The target is a YdhG-like domain-containing protein from Xanthomonadales.

Target sequence: MPVKRSAAPADVGAFLAALAHPQDATLQRLRTAIRATDPRIGEDIKWNAPSFHVDGRHFATMQLRKTDSVLLVLHLGAGKRALQQGAIADPEGRLTWLGADRATLAFANPGEVDAHGEAMQAVLRQWMAHLPSPGAQDHPEP

Starting minibinder sequence: MKLTPKEERFAEELREEHEEFRYAMKKYREAVRKYGKESEKAKYWLAKAEYAFGEAYMYLLINGVDPKPVLSRWLEEEKRRQ

In silico complex, binder last:
């Protein structure tokens, strides 16, 4: 598949249409809820999956390998960064932590997206506050 | 440890990230020798290496492949290159 880490935004809609994932209704509902969190959020294909970012700083990426649910992986991109303890309030206990700088949210159907969308959006807003400065890895060699 | 066929396929897809990692590690070792481990140049190249490693990690994770077998191969390769 030739679509790989493009410099220009890739069409997530076309990607999902071609994928025809069994959870497409859940994916589309989740995609909409994520974008509604903040007008700065863009979408792209990164790591061969739908991924969400602020000015190219990716922080939320769908893992679509399972057929009975959708995982949204929250992260701080490729660079090393650790969240301080308590940095993300999760009163509903929906996050599953994979490490100090990444966690997942799971949705099994569109109804779960609707039911938990506001809680997800609150988590996303907190997560976005920890994004690294834009272009840090593009600094000139000292 | 041998990689599964799926892991080998993903390792091949990560050729660019692997080469970026190798290059950054080479530059890091040079900077450490010339300017010291705490120099700004060494820190710069270590950050570049960590970024390439992190890109590969994310690719494997997001595509449902355990990152450890593939990326351990990268680290073992670097140990041999001193």

Every structure and outcome here comes from comparing computed predictions, and none is measured.

Q: How would you classify the binder mutant E50Q+L61A: predicted to be affinity-enhancing, affinity-reducing or neutral?

A: Strongly affinity-reducing, so the starting design remains the incumbent, the best so far. Binder L61 originally rests against target L98 and makes a backbone hydrogen bond with target Q63, while binder E50 only grazes the target. The mutant cannot be placed reliably, perhaps partly because alanine offers less nonpolar surface.

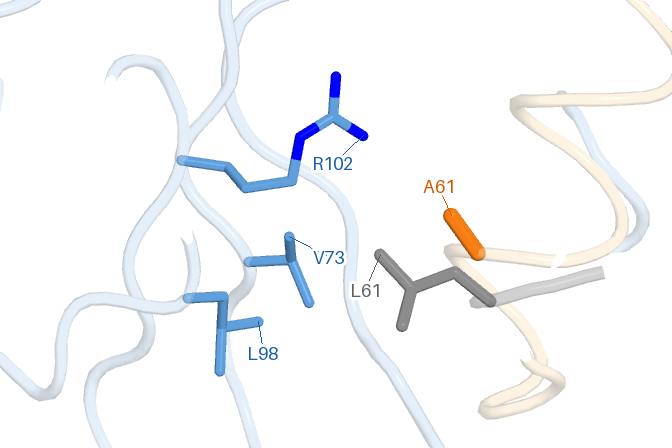
L61A near target V73, L98 and R102, with the old side chain gray, the new one orange and target residues blue. The close-ups each come from a single predicted structure, whose polar contacts are dashed; the description keeps to bonds found in a majority of the models.

Q: If you try Y44H+E55Y, what outcome for binding do you anticipate?

A: A large predicted decline, with no dependable binding position. In the incumbent, Y44 lies along the target's tail at P140 to P142, and E55 forms a salt bridge with target K46 and a hydrogen bond with target W47. Tyrosine cannot supply that negative charge.

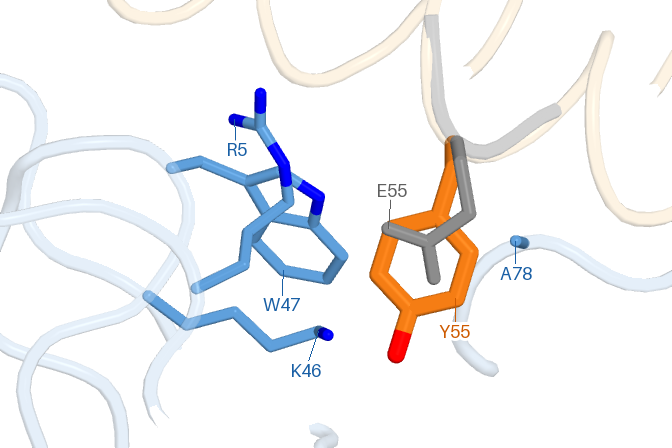
E55Y laid onto the incumbent's pose, near target K46, W47 and A78.

Q: Is predicted binding preserved, improved or reduced following K48N+M58E?

A: Greatly reduced, and the pose becomes uncertain. Binder K48 merely brushes target Q137, but binder M58 nestles against target W47, H75 and R102. Burying a charged glutamate beside those rings is probably costly.

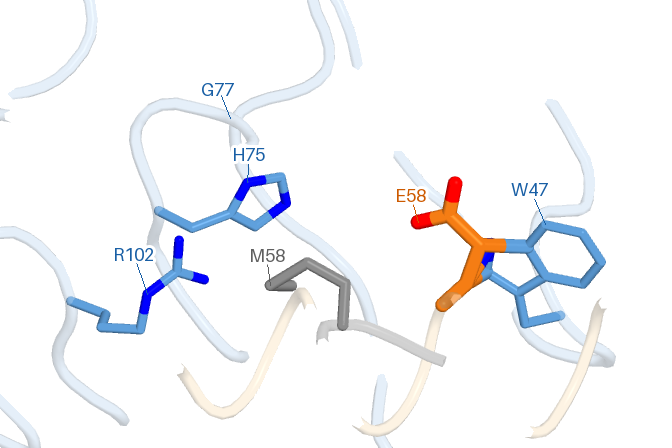
M58E among target W47, H75 and R102.

Q: Would you class E50R+Y51V as affinity-enhancing, affinity-reducing or neutral?

A: Affinity-reducing, by prediction. Binder position 50 stays marginal, while the short V51 hardly reaches target A78, where tyrosine covers both A78 and Q137. The binder shifts, and its E55 stops packing against target W47.

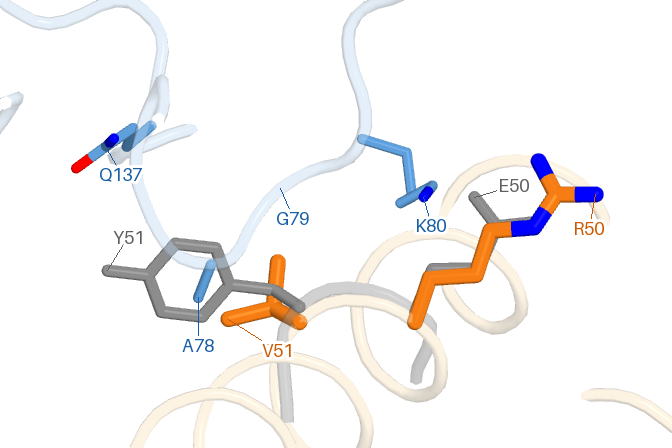
E50R+Y51V near target A78, K80 and Q137.

Q: What do you expect for binding if the binder carries K41N+I62T?

A: A steep predicted decline. Binder N41 gives up lysine's salt bridge to target E141 and its contact with target P142. Binder T62 keeps target W47 and T61 and adds a hydrogen bond to the W47 backbone, but loses target V73. The new polar bond apparently cannot repay the losses.

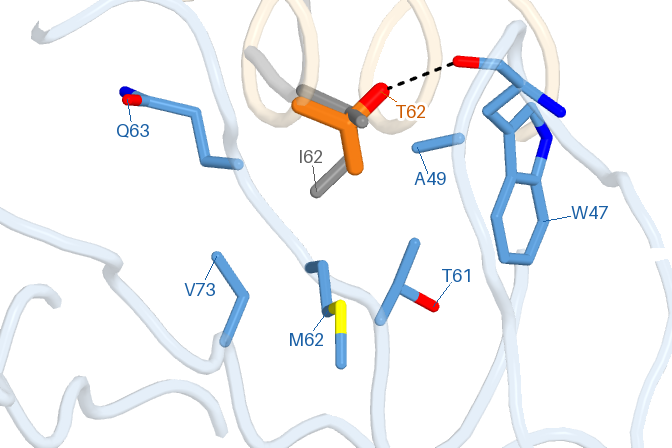
I62T beside target W47, T61 and V73.

Q: Does Y57D+M58T preserve, improve or reduce predicted binding?

A: It reduces it sharply, leaving no trustworthy pose. The incumbent's Y57 and M58 both lean on target R102, with M58 also meeting target W47 and H75. Short, polar side chains probably cannot span this surface.

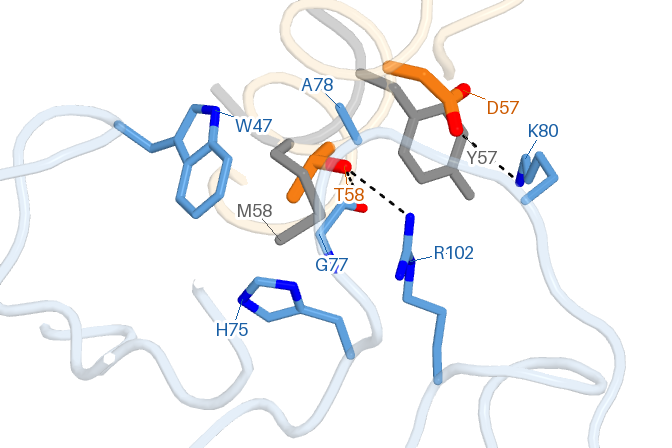
Y57D+M58T near target W47, H75 and R102.

Q: Is E55F+Y59L predicted to be affinity-enhancing, affinity-reducing or neutral?

A: Heavily affinity-reducing, with no clear placement. The incumbent's E55 and Y59 both press against target W47. Although nonpolar groups often suit tryptophan, phenylalanine can reproduce neither glutamate's hydrogen bond to it nor the salt bridge to target K46.

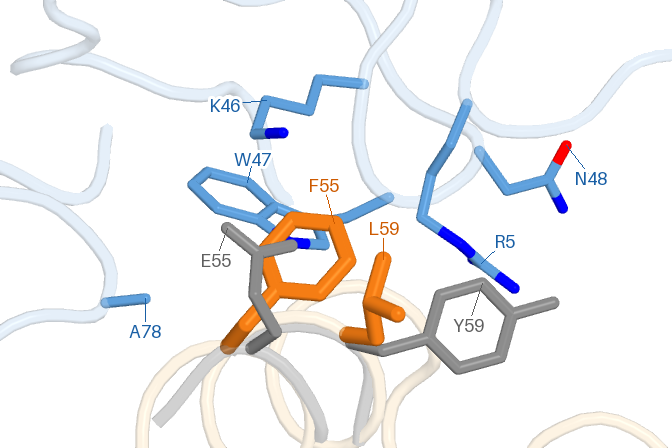
E55F+Y59L laid onto the incumbent's pose, near target K46, W47 and N48.

Q: If you try E40M+E50V, how do you anticipate binding will respond?

A: With a large predicted decline and an unresolved pose. Binder E40 originally touches target P142, and binder E50 skims target A78 and K80. These modest contacts do not explain so large a drop.

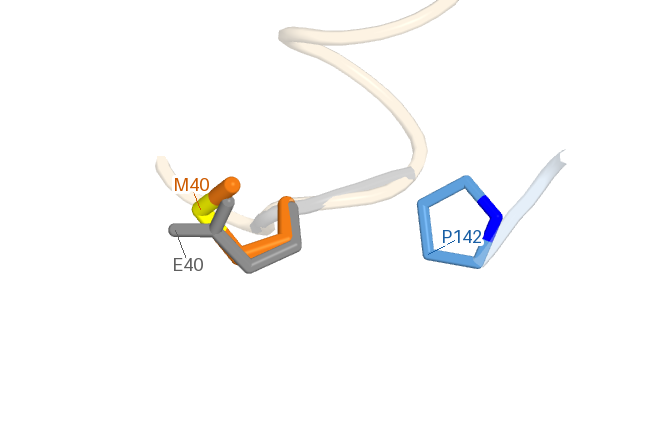
E40M laid onto the incumbent's pose, beside target P142.

Q: Following E55F+Y59F, is modelled binding preserved, improved or reduced?

A: Greatly reduced, again without a reliable pose. Keeping an aromatic ring at binder position 59, a neighbor of target W47, does not rescue a mutant lacking the glutamate that pairs with target K46.

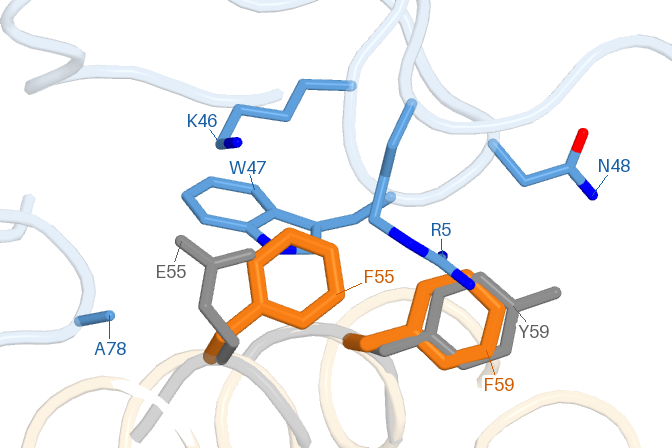
E55F+Y59F laid onto the incumbent's pose, near target K46, W47 and N48.

Q: Which describes Y44M+Y51F: affinity-enhancing, affinity-reducing or neutral?

A: Affinity-reducing, in the prediction. Binder F51 keeps target A78 and trades target Q137 for D138, H139 and P140. Binder M44, however, loses tyrosine's hold on target P140 to P142, which may outweigh those gains.

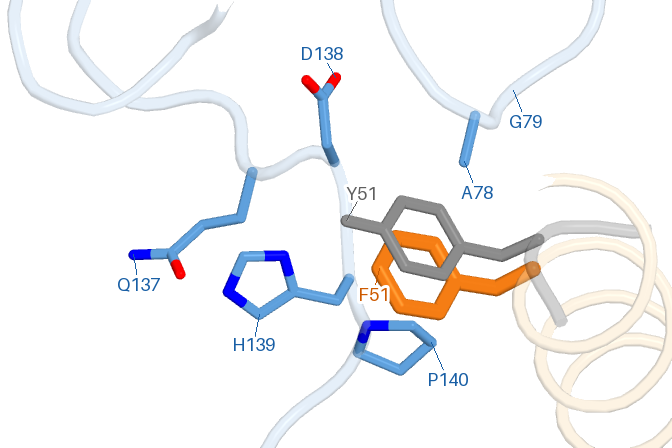
Y51F near target A78 and Q137 to P140.

Q: What outcome for binding do you anticipate from K6H+G54F?

A: A predicted improvement, and this mutant becomes the incumbent. Where glycine scarcely meets target A78, binder F54 fits against target W47, H75, G77, A78 and R102. On the binder's first helix, H6 removes a positive charge close to target R65. Better filling, less repulsion or both could be responsible.

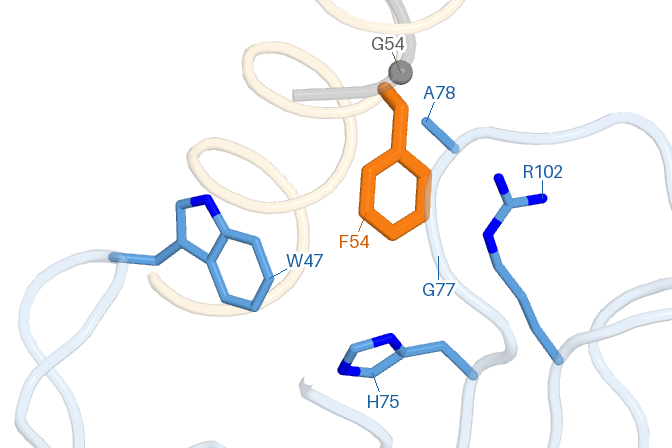
G54F among target W47, H75, G77, A78 and R102.

Q: Is predicted binding preserved, improved or reduced after Y44E+E55Q?

A: Reduced. Binder Q55 retains the hydrogen bond to target W47, but neither the packing there nor the salt bridge to target K46. Binder E44 lets go of the target's tail, and binder E40 and K41 also lose contacts with it.

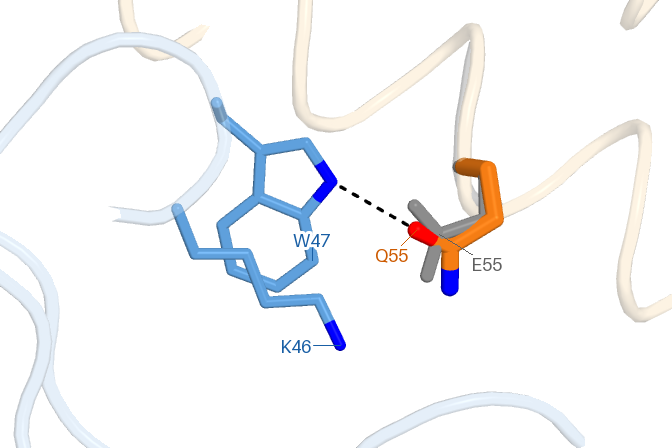
E55Q beside target K46 and W47.

Q: How would you classify E13L+Y51R: affinity-enhancing, affinity-reducing or neutral?

A: Predicted to be affinity-enhancing, so both replacements join the incumbent. Binder L13 settles against target P2 and K4, where glutamate has no lasting contact, while binder R51 keeps target A78. Leucine plausibly suits the proline ring and lysine's hydrocarbon stem, though neither replacement is tested alone.

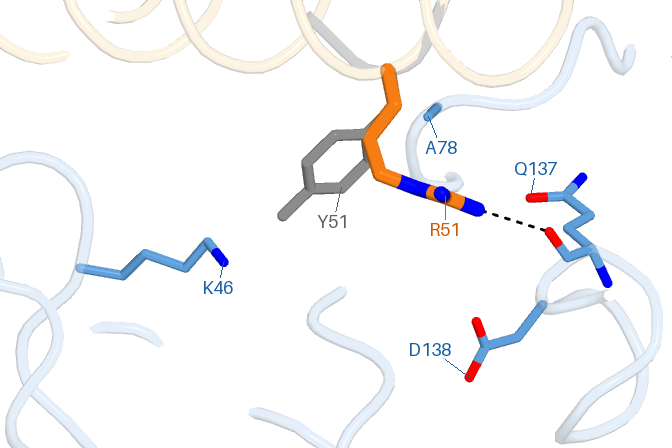
Y51R near target K46, A78, Q137 and D138.

Q: If you put E40R+E55R into the binder, what do you expect for binding?

A: A large predicted decline. Binder R40 loses target P142, and binder R55 only brushes target W47. The salt bridge to target K46 is gone, and the reversed charge may repel that lysine.

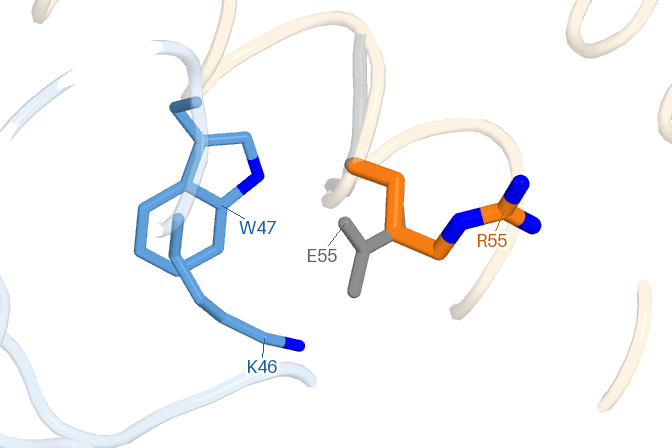
E55R beside target K46 and W47.

Q: Does F54G+Y59L leave predicted binding preserved, improved or reduced?

A: Roughly preserved, and the incumbent stays. Binder G54 surrenders the ring's broad packing, and binder L59 keeps target W47 but loses target K4. The binder moves, bringing its H6 against target F15, L19 and N48, which may compensate.

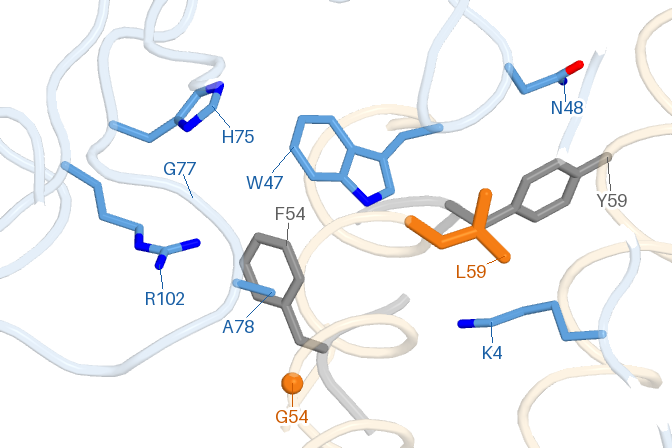
F54G+Y59L near target K4, W47, H75 and A78.

Q: Is E17M+F54G expected to be affinity-enhancing, affinity-reducing or neutral?

A: Affinity-reducing. The ring's packing disappears again, and binder M17 forfeits glutamate's salt bridge to target K4. The cost of removing binder F54 seems to depend on the accompanying replacement and on whether the binder finds another pose.

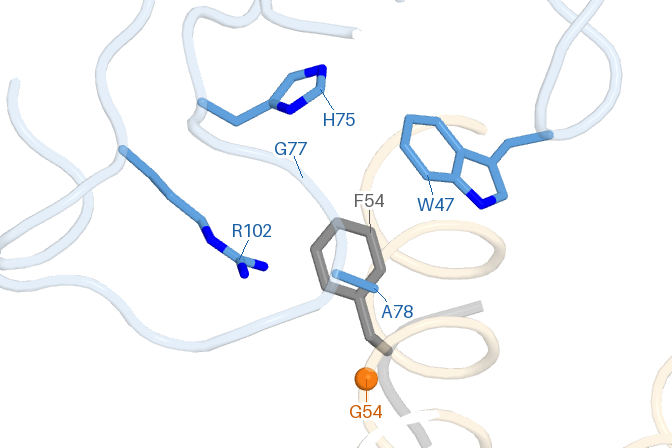
F54G among target W47, H75, A78 and R102.

Q: If you try Y57F+M58Y, what outcome for binding do you foresee?

A: A severe predicted decline. Binder F57 loses target R102, and binder Y58 barely reaches target W47, whereas methionine fits against both W47 and H75. The binder repositions and its F54 leaves those same rings, suggesting that tyrosine may be too bulky at position 58.

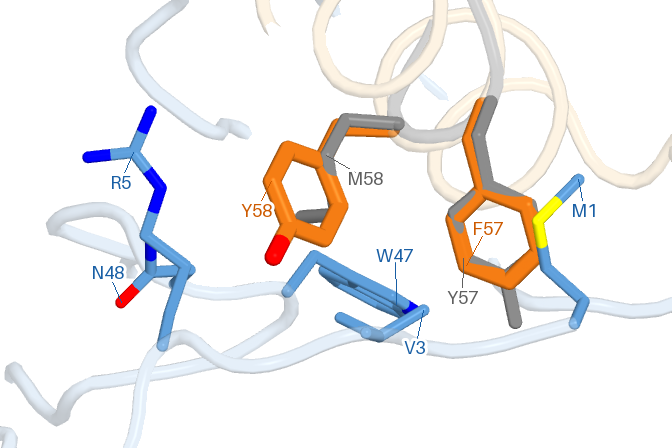
Y57F+M58Y with the old binder laid onto the new pose, near target M1, V3, R5, W47 and N48.

The best design carries K6H+E13L+Y51R+G54F and is predicted to bind better than the start, with a confidently modelled interface.

Final sequence: MKLTPHEERFAELLREEHEEFRYAMKKYREAVRKYGKESEKAKYWLAKAERAFFEAYMYLLINGVDPKPVLSRWLEEEKRRQ

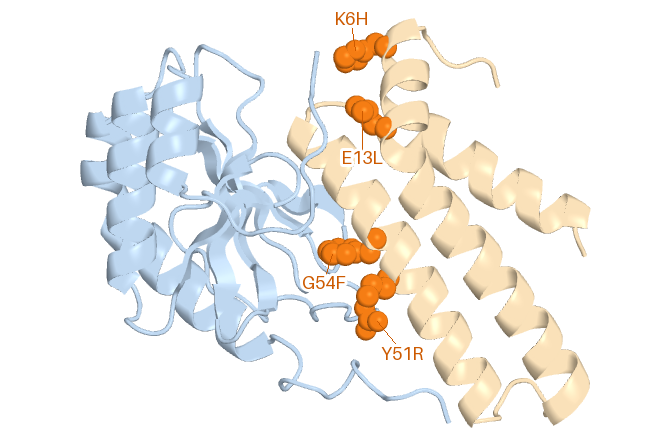
The final complex, with the target pale blue, the binder pale orange and the side chains of K6H+E13L+Y51R+G54F as orange spheres.

The predictions favor a binder whose second helix surrounds target W47, with a flexible nonpolar M58, a branched nonpolar I62, a hydrogen-bonding N63 and an acidic E55 that also pairs with target K46. An aromatic ring at binder position 54 fills the neighboring space, although one shifted mutant manages without it and with leucine in place of Y59. Binder Y57 and L61 extend the patch to target R102 and L98.

At the edges, the predictions favor binder E40, K41 and an aromatic Y44 along the target's C-terminal tail, and a nonpolar L13 and acidic E17 against its N-terminal segment. The best design also sets its R51 against target A78 and avoids lysine near target R65.

Because replacements come in pairs, these individual preferences remain inferences. They argue against removing the negative charge at binder position 55, putting polar or bulky side chains at 58, shrinking 61 or 62, and giving up contact with the target's tail.